# Nanobody substitutions against a bacterial DUF1398 protein

The surface this nanobody covers on its target, a bacterial DUF1398 domain-containing protein, combines a helical stretch of hydrophobic residues and glutamines, a lysine on a strand, and loop residues that include the C-terminal tail.

Target sequence: MNLKTIKETVEKTLSAQITFPQVVGILLQEGIESYHVDYVRSENRYYTSEGETHLEPVPHDFSAAALEFSAEDVRKTIKRVQAGEINYIEFSKEVLKAGCVYYIAYLKGKKVIYFGREGEFHIEEFPKK

Starting nanobody: EVQLLESGGGEVQPGGSLRLSCAASGFPIYSVFMSWYRQAPGKQREWVSEITLFADTDYAESVKGRFTISRDNAKNTLYLQMSSLRAEDTAVYYCAKAENWDYEKKGLHWGQGTLVTVKP

Predicted structure:
């Protein structure tokens, strides 16, 4: 697992210099099978299929997640970021407002799962053709 | 700036083999869907093969078992190994980069193409 590459994907994501599909491809090349974005802890956690892990701090000053989870609002926000209407920072603020506390990108599983405070969830599968 | 430079085309006898290369620059080829298309004289451009960022491969039925798509991530180069070539494989072959997950909606970035001629 190349830590410089992981840090660079985080920096480029926050500065809107990289797309999510590009991040997925780069992280898969590094042997990463999944990663967690945890807004409550301000960190990302990366996992390989061989049990290697890395914690990357991702400081932010976003407001805490809303108490109630709205899968519909999460879905709408995802569509807007995929369309390029909002950047990652705006996306993060909106999913927090929709009640999302953290999400897990399953790179081999080809999906992202967004979680609310009480275990509510929304599954977003990677687009197919 | 994204660039795709195909090479390796040429004239070959039926049953022969060729290996096409596509040197990519401006992006890591393993971070996007990459594909090969071809256009025979007087026909529409048709999909031949793809390799996803997950390294999954797929092929048009007409080339399955004869063509193999691959990539060399260190050289940032996409390949198409063609074997058991037939006259109907004569075409200009294009390397293509997807602009997003859904390349049919968001379009493709094309190379200039390389000509493959299989003698009758």
């Amino acid at each position: 697992m190349n830590l410089k590459t992981i840090k660079e994907t985080v920096e480029k994501t926050l500065s809107a210099q990289i797309t999510f599909p590009q991040v997925v491809g780069i992280l898969l090349q590094e042997g990463i099978e999944s990663y967690h974005v945890d807004y409550v802890r301000s960190e990302n956690r990366y996992y390989t299929s061989e049990g290697e892990t890395h914690l990357e701090p991702v400081p932010h000053d976003f407001s805490a997640a809303a108490l109630e989870f709205s899968a519909e609002d999460v879905r709408k926000t995802i569509k807007r970021v995929q369309a390029g209407e909002i950047n990652y920072i705006e996306f993060s603020k909106e999913v927090l407002k929709a009640g999302c506390v953290y999400y897990i990108a399953y790179l081999k599983g080809k999906k992202v799962i967004y979680f609310g405070r009480e275990g509510e969830f929304h599954i977003e599968e990677f687009p197919k053709k | 700036e994204v660039q795709l430079l195909e090479s390796g085309g040429g004239e070959v006898q039926p049953g022969g083999s060729l290996r096409l290369s596509c040197a990519a620059s401006g992006f890591p080829i393993y971070s996007v869907f990459m594909s090969w298309y071809r256009q025979a004289p007087g026909k529409q451009r048709e999909w031949v093969s793809e390799i996803t960022l997950f390294a999954d491969t797929d092929y048009a039925e007409s080339v399955k078992g004869r063509f193999t798509i691959s990539r060399d991530n260190a050289k940032n180069t996409l390949y198409l190994q063609m074997s058991s070539l037939r006259a109907e494989d004569t075409a200009v072959y294009y390397c293509a980069k997807a602009e997003n997950w859904d390349y049919e909606k968001k379009g493709l970035h094309w190379g200039q193409g390389t000509l493959v001629t299989v003698k009758p």

All structures and binding effects here are computed rather than measured, so they may be mistaken. Each mutant is built on the working design, meaning the best so far, and compared with it. Substitutions are always in the nanobody.

## Trp101 to Tyr

This CDR3 substitution trades an indole for a smaller phenol ring. The starting design has no reliable placement on the target, so its residues have no contacts to report. The modelled interaction gets weaker. The mutant cannot be placed with confidence either, leaving the cause open, and Trp101 stays.

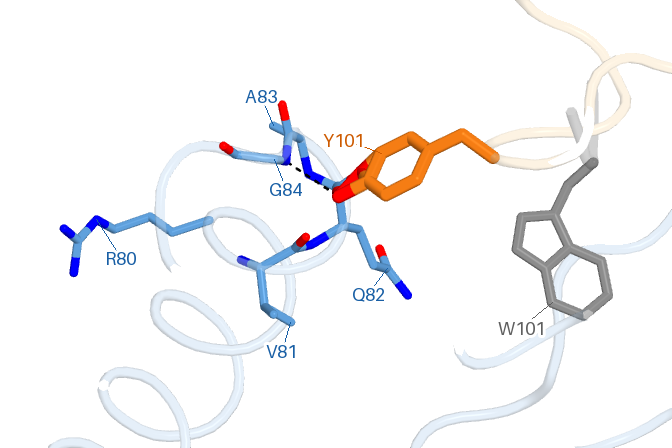
Trp101 to Tyr, with the old binder laid onto the new pose, showing the old side chain in gray, the new one in orange and target residues Arg80 to Gly84 in blue. Only one of the repeated predictions is pictured each time, with dashes for its possible hydrogen bonds; a bond that most other predictions lack is treated as absent in the text.

## Phe54 to Leu

In CDR2, an aromatic ring gives way to a branched aliphatic side chain. The result is a weaker modelled interaction, still without a dependable pose. Lost hydrophobic area is a possible reason, and Phe54 is kept.

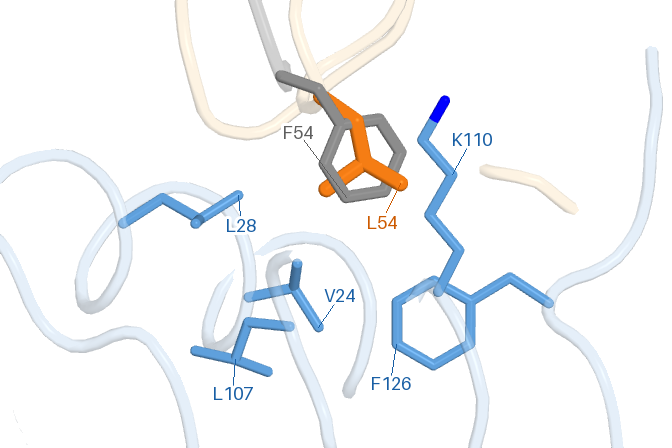
Phe54 to Leu, with target Val24, Leu28, Leu107, Lys110 and Phe126.

## Leu53 to Ile and Phe54 to Val

Both of these CDR2 neighbours become beta-branched, and position 54 shrinks. The modelled interaction weakens, so neither change is kept. The pose remains uncertain. A preference for a large ring at 54 would fit, but the two effects cannot be separated.

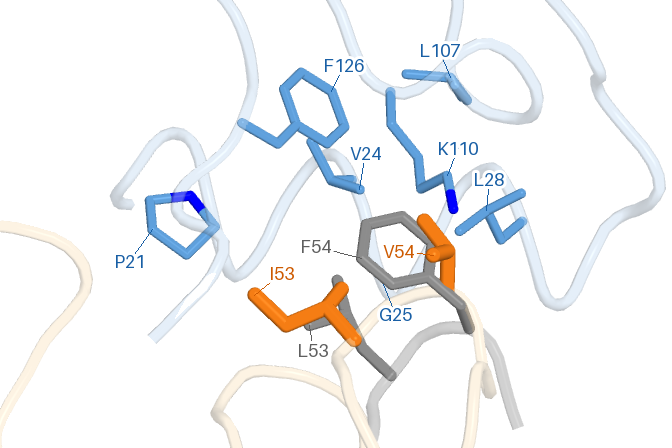
Leu53 to Ile and Phe54 to Val, with target residues including Pro21, Val24, Leu28 and Phe126.

## Glu104 to Leu

Here a negative charge in CDR3 is exchanged for a hydrophobic side chain. This weakens the modelled interaction, and the starting sequence remains the working design. With no trustworthy pose, contacts offer no explanation.

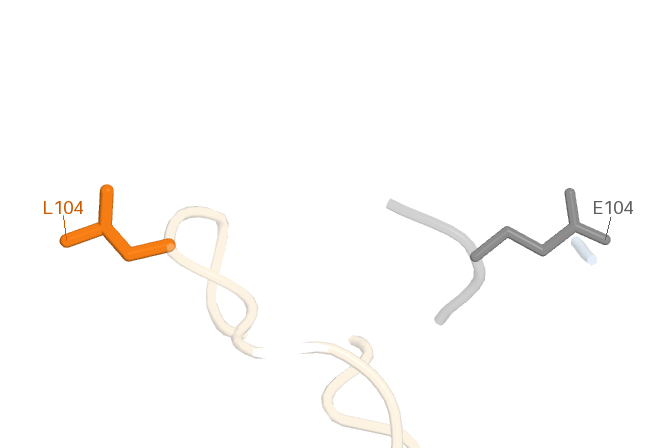
Glu104 to Leu, with the old binder laid onto the new pose and no target residue near enough to draw.

## Ser31 to Thr and Val32 to Ala

In CDR1, position 31 gains a methyl group while position 32 is trimmed. The modelled interaction gets stronger, and this mutant becomes the working design.

The nanobody now has a defined pose. Thr31 rests against Gln22 and Gly25 on the target helix, while Ala32 makes no consistent contact. Threonine's methyl may suit the shallow surface at a glycine, and alanine may help the loop settle, but neither is tested alone.

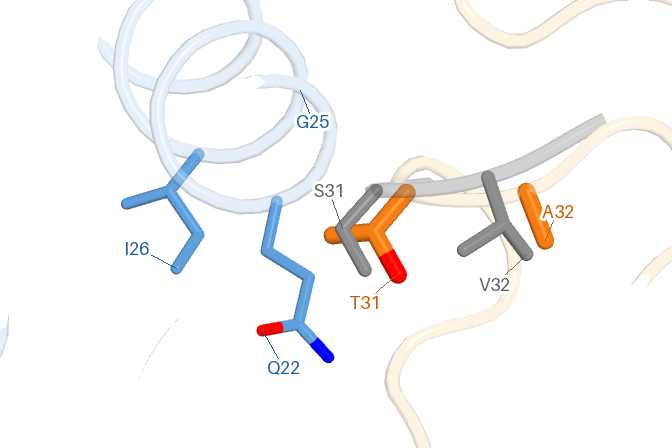
Ser31 to Thr and Val32 to Ala, with target Gln22, Gly25 and Ile26.

## Leu53 to Phe

Leu53 in CDR2 lies against target Pro21, Val24 and Gly25. With phenylalanine in its place, the modelled interaction is weaker. The pose becomes uncertain again, perhaps because a rigid ring fits poorly so close to the helix. Leucine stays.

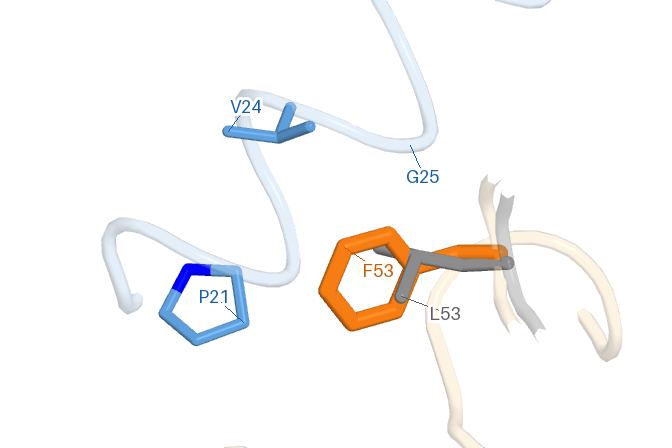
Leu53 to Phe, with target Pro21, Val24 and Gly25.

## Tyr103 to Pro

Tyr103 in CDR3 touches Pro127 and Lys129 in the target's tail. Replacing it with proline strengthens the modelled interaction, and the substitution is carried forward.

Pro103 has no lasting contact with the target, and the nanobody's Leu53 loses target Pro21, so contacts do not account for the gain. Proline restricts the backbone and might favor a useful loop shape.

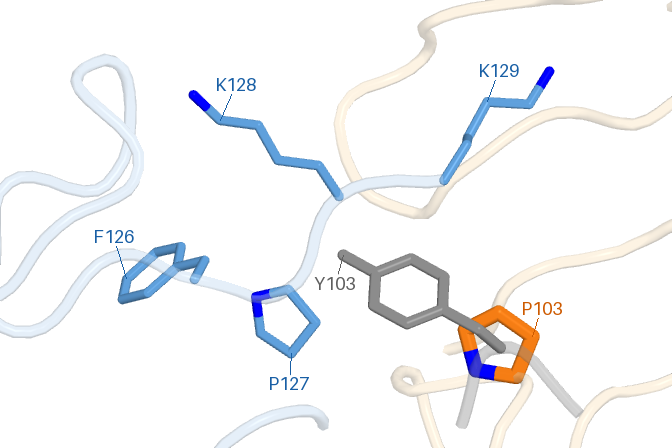
Tyr103 to Pro, with target Phe126, Pro127, Lys128 and Lys129.

## Glu50 to Asp

Glu50 in CDR2 just grazes target Lys129, and aspartate offers the same charge on a shorter arm. The modelled interaction comes out weaker, so Glu50 remains.

Asp50 has no steady partner, which suggests that reach toward the lysine matters. Other contacts shift too: Leu53 regains target Pro21, but framework Asn73 stops packing against target Gln29, and CDR3 Asp102 leaves target Pro127.

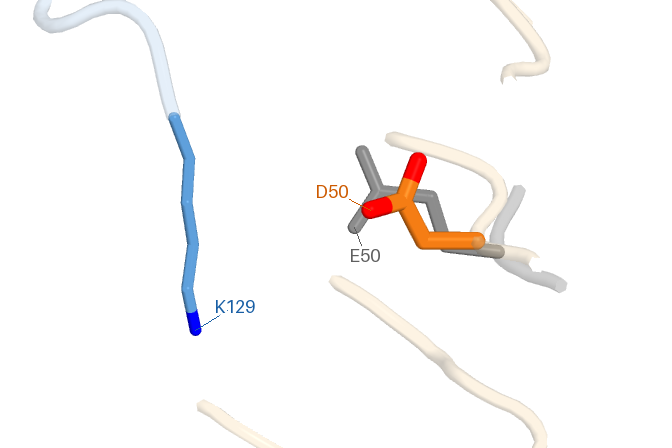
Glu50 to Asp, with target Lys129.

## Phe54 to Asp and Trp101 to Phe

Phe54 sits among target Val24, Leu28, Lys110 and Phe126, while Trp101 covers target Phe20, Pro21, Val24, Phe126 and Pro127. Changing them to aspartate and phenylalanine, respectively, makes the modelled interaction much weaker.

No reliable pose survives. Both original rings cover a largely hydrophobic patch, where a carboxylate would probably be costly to bury and a smaller ring would cover less. Either could dominate the loss, and both substitutions are dropped.

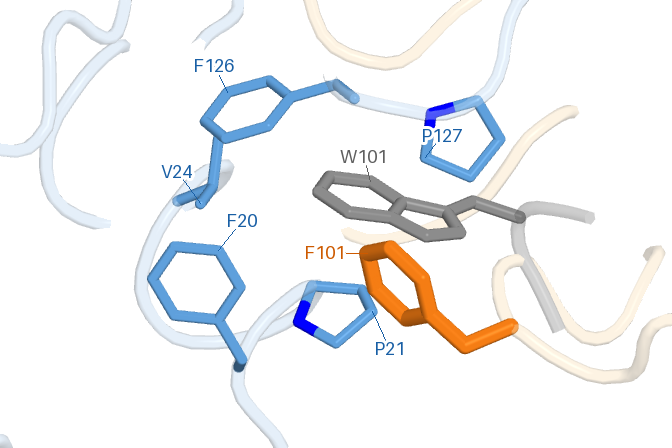
Trp101 to Phe, with the mutant laid onto the earlier design's pose beside target Phe20, Pro21, Val24, Phe126 and Pro127.

## Lys106 to Arg

Lys106 in CDR3 has no regular contact with the target, and arginine preserves its positive charge. A stronger modelled interaction results, and Arg106 joins the working design.

The arginine only brushes target Lys129, while the nanobody's Asp102 loses target Pro127. A glancing contact between like charges hardly explains the improvement, so the effect may be indirect, through the shape of the loop.

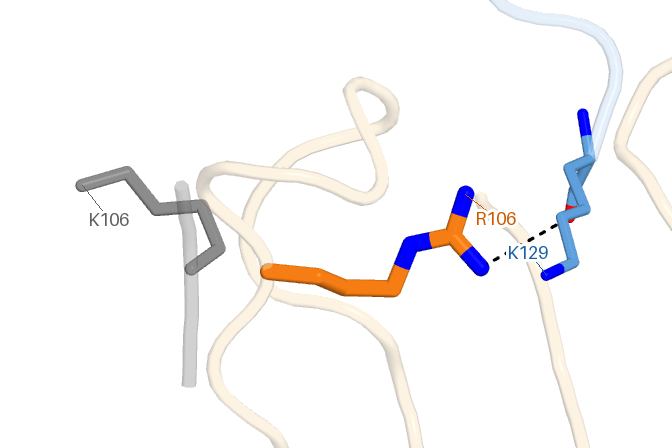
Lys106 to Arg, with target Lys129.

## Pro103 to Phe and Lys105 to Arg

In the current working design, Pro103 does lie against target Pro127 and Lys129, whereas nearby Lys105 has no stable contact. With phenylalanine at 103 and arginine at 105, the modelled interaction weakens, and the pair is discarded.

Phe103 meets target Pro127 and Lys128, and Arg105 skims target Lys129. These contacts may not make up for the added backbone freedom, though either substitution could be responsible.

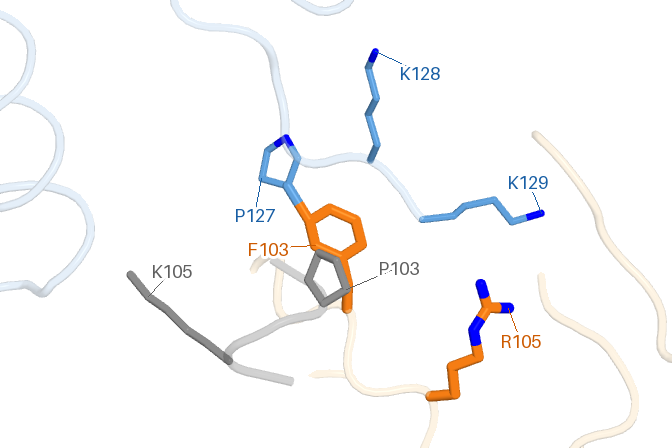
Pro103 to Phe and Lys105 to Arg, with target Pro127, Lys128 and Lys129.

## Leu53 to Ile and Asp56 to Gly

In CDR2, Leu53 touches target Val24, and Asp56 forms a salt bridge with target Lys110. Substituting isoleucine and glycine leaves the modelled interaction far weaker.

The mutant has no dependable placement. Glycine cannot form the salt bridge and may loosen the loop, while isoleucine moves bulk toward the backbone. Their shares of the loss are unknown, and the working design is unchanged.

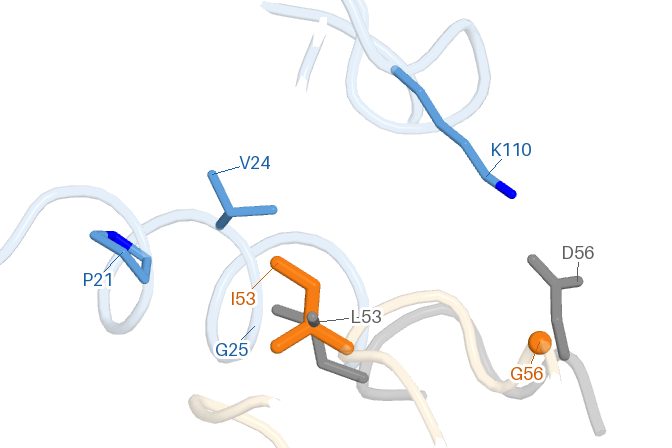
Leu53 to Ile and Asp56 to Gly, with target Pro21, Val24, Gly25 and Lys110.

## Pro103 to Tyr and Gly107 to Ser

Pro103, against target Pro127 and Lys129, returns to tyrosine, and Gly107, a CDR3 residue without a steady target contact, becomes serine. The modelled interaction grows stronger, and both are carried forward.

Tyr103 lies along target Lys128 and Lys129, while Ser107 finds no consistent partner. Leu53 also recovers target Pro21, and Asp102 recovers target Pro127. A tyrosine ring can pack well against lysine's hydrocarbon chain, yet proline did better here earlier. The gain may therefore come from Ser107, or from tyrosine sitting differently in a loop that now carries Arg106 and Ser107.

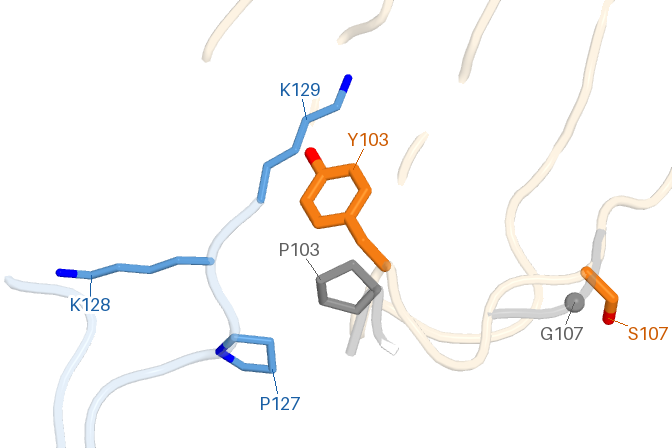
Pro103 to Tyr and Gly107 to Ser, with target Pro127, Lys128 and Lys129.

## Tyr30 to Leu and Leu53 to Tyr

Tyr30 in CDR1 covers target Gly25, Ile26 and Gln29, and Leu53 contacts target Pro21 and Val24. When the two exchange residue types, the modelled interaction weakens sharply, so the swap is not kept.

The pose is no longer well defined. A ring at 53 may crowd the helix, in line with the phenylalanine result, and leucine at 30 may cover it less well than tyrosine.

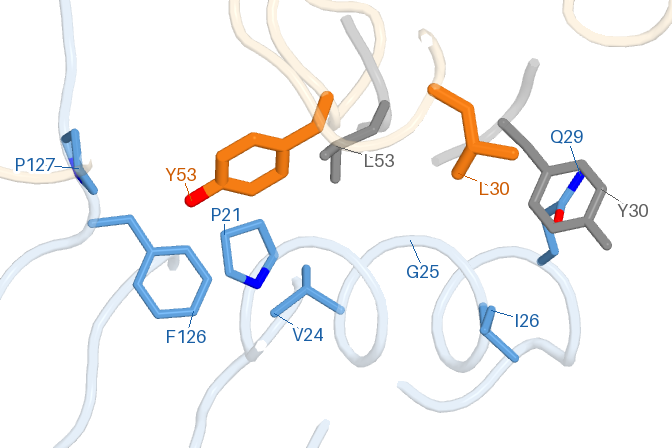
Tyr30 to Leu and Leu53 to Tyr, with target residues including Pro21, Val24, Gly25, Ile26 and Gln29.

## Tyr30 to Arg

Tyr30, still over target Gly25, Ile26 and Gln29, now changes alone to arginine. The modelled interaction becomes much weaker, and tyrosine stays.

Arg30 touches and hydrogen-bonds to target Gln29 but no longer covers Gly25 or Ile26. Thr31 also loses target Gly25, and Asn73 loses its hydrogen bond to target Gln29. Arginine seems merely to trade one hydrogen bond for another while giving up a flat ring's fit against the helix.

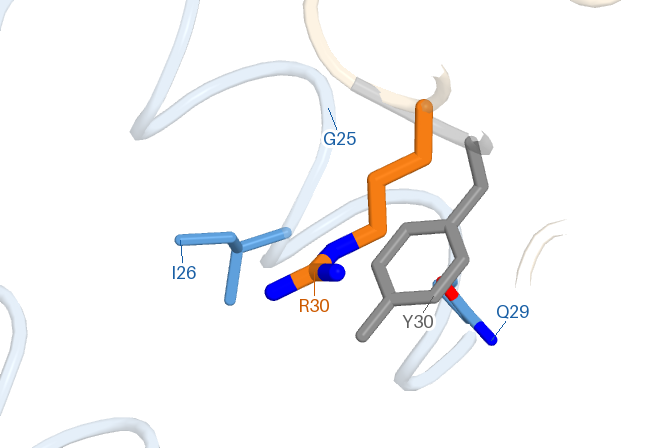
Tyr30 to Arg, with target Gly25, Ile26 and Gln29.

## The resulting design and what the predictions favor

The best design in the series carries Ser31 to Thr, Val32 to Ala, Lys106 to Arg and Gly107 to Ser. Its modelled interaction is far stronger than that of the start, and its interface is predicted with confidence.

Final nanobody: EVQLLESGGGEVQPGGSLRLSCAASGFPIYTAFMSWYRQAPGKQREWVSEITLFADTDYAESVKGRFTISRDNAKNTLYLQMSSLRAEDTAVYYCAKAENWDYEKRSLHWGQGTLVTVKP

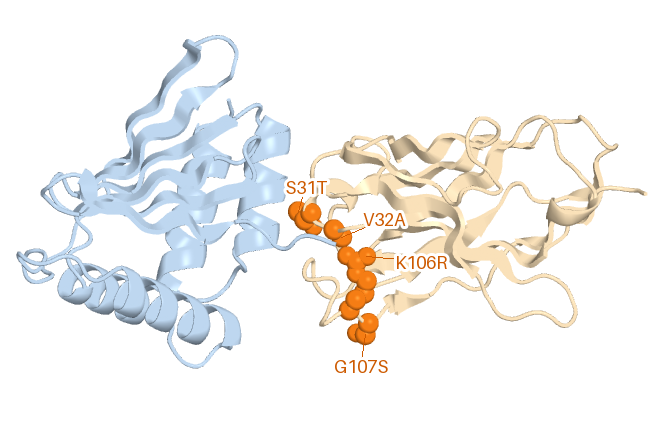
The whole final complex, with the target in pale blue, the nanobody in pale orange and side chains that differ from the start as orange spheres.

The predictions favor large aromatic side chains, Phe54 and Trp101, over the hydrophobic patch around target Val24 and Phe126. Along the helix, they favor a flat ring at 30, a compact threonine at 31 (tested together with Ala32) and leucine at 53. Polar contacts flank this core, with Asp56 pairing with target Lys110 and Asn73 hydrogen-bonding to target Gln29. Asp102 and Tyr103 meet the target's tail, although the preferred residue at 103 may depend on the rest of CDR3.

The changes to avoid, by the same predictions, are shrinking the rings at 54 and 101, putting an aromatic residue at 53, replacing Tyr30 with arginine and shortening Glu50. Placing a charge at 54 or removing the acid at 56 also looks unfavorable, though each appears only alongside another substitution.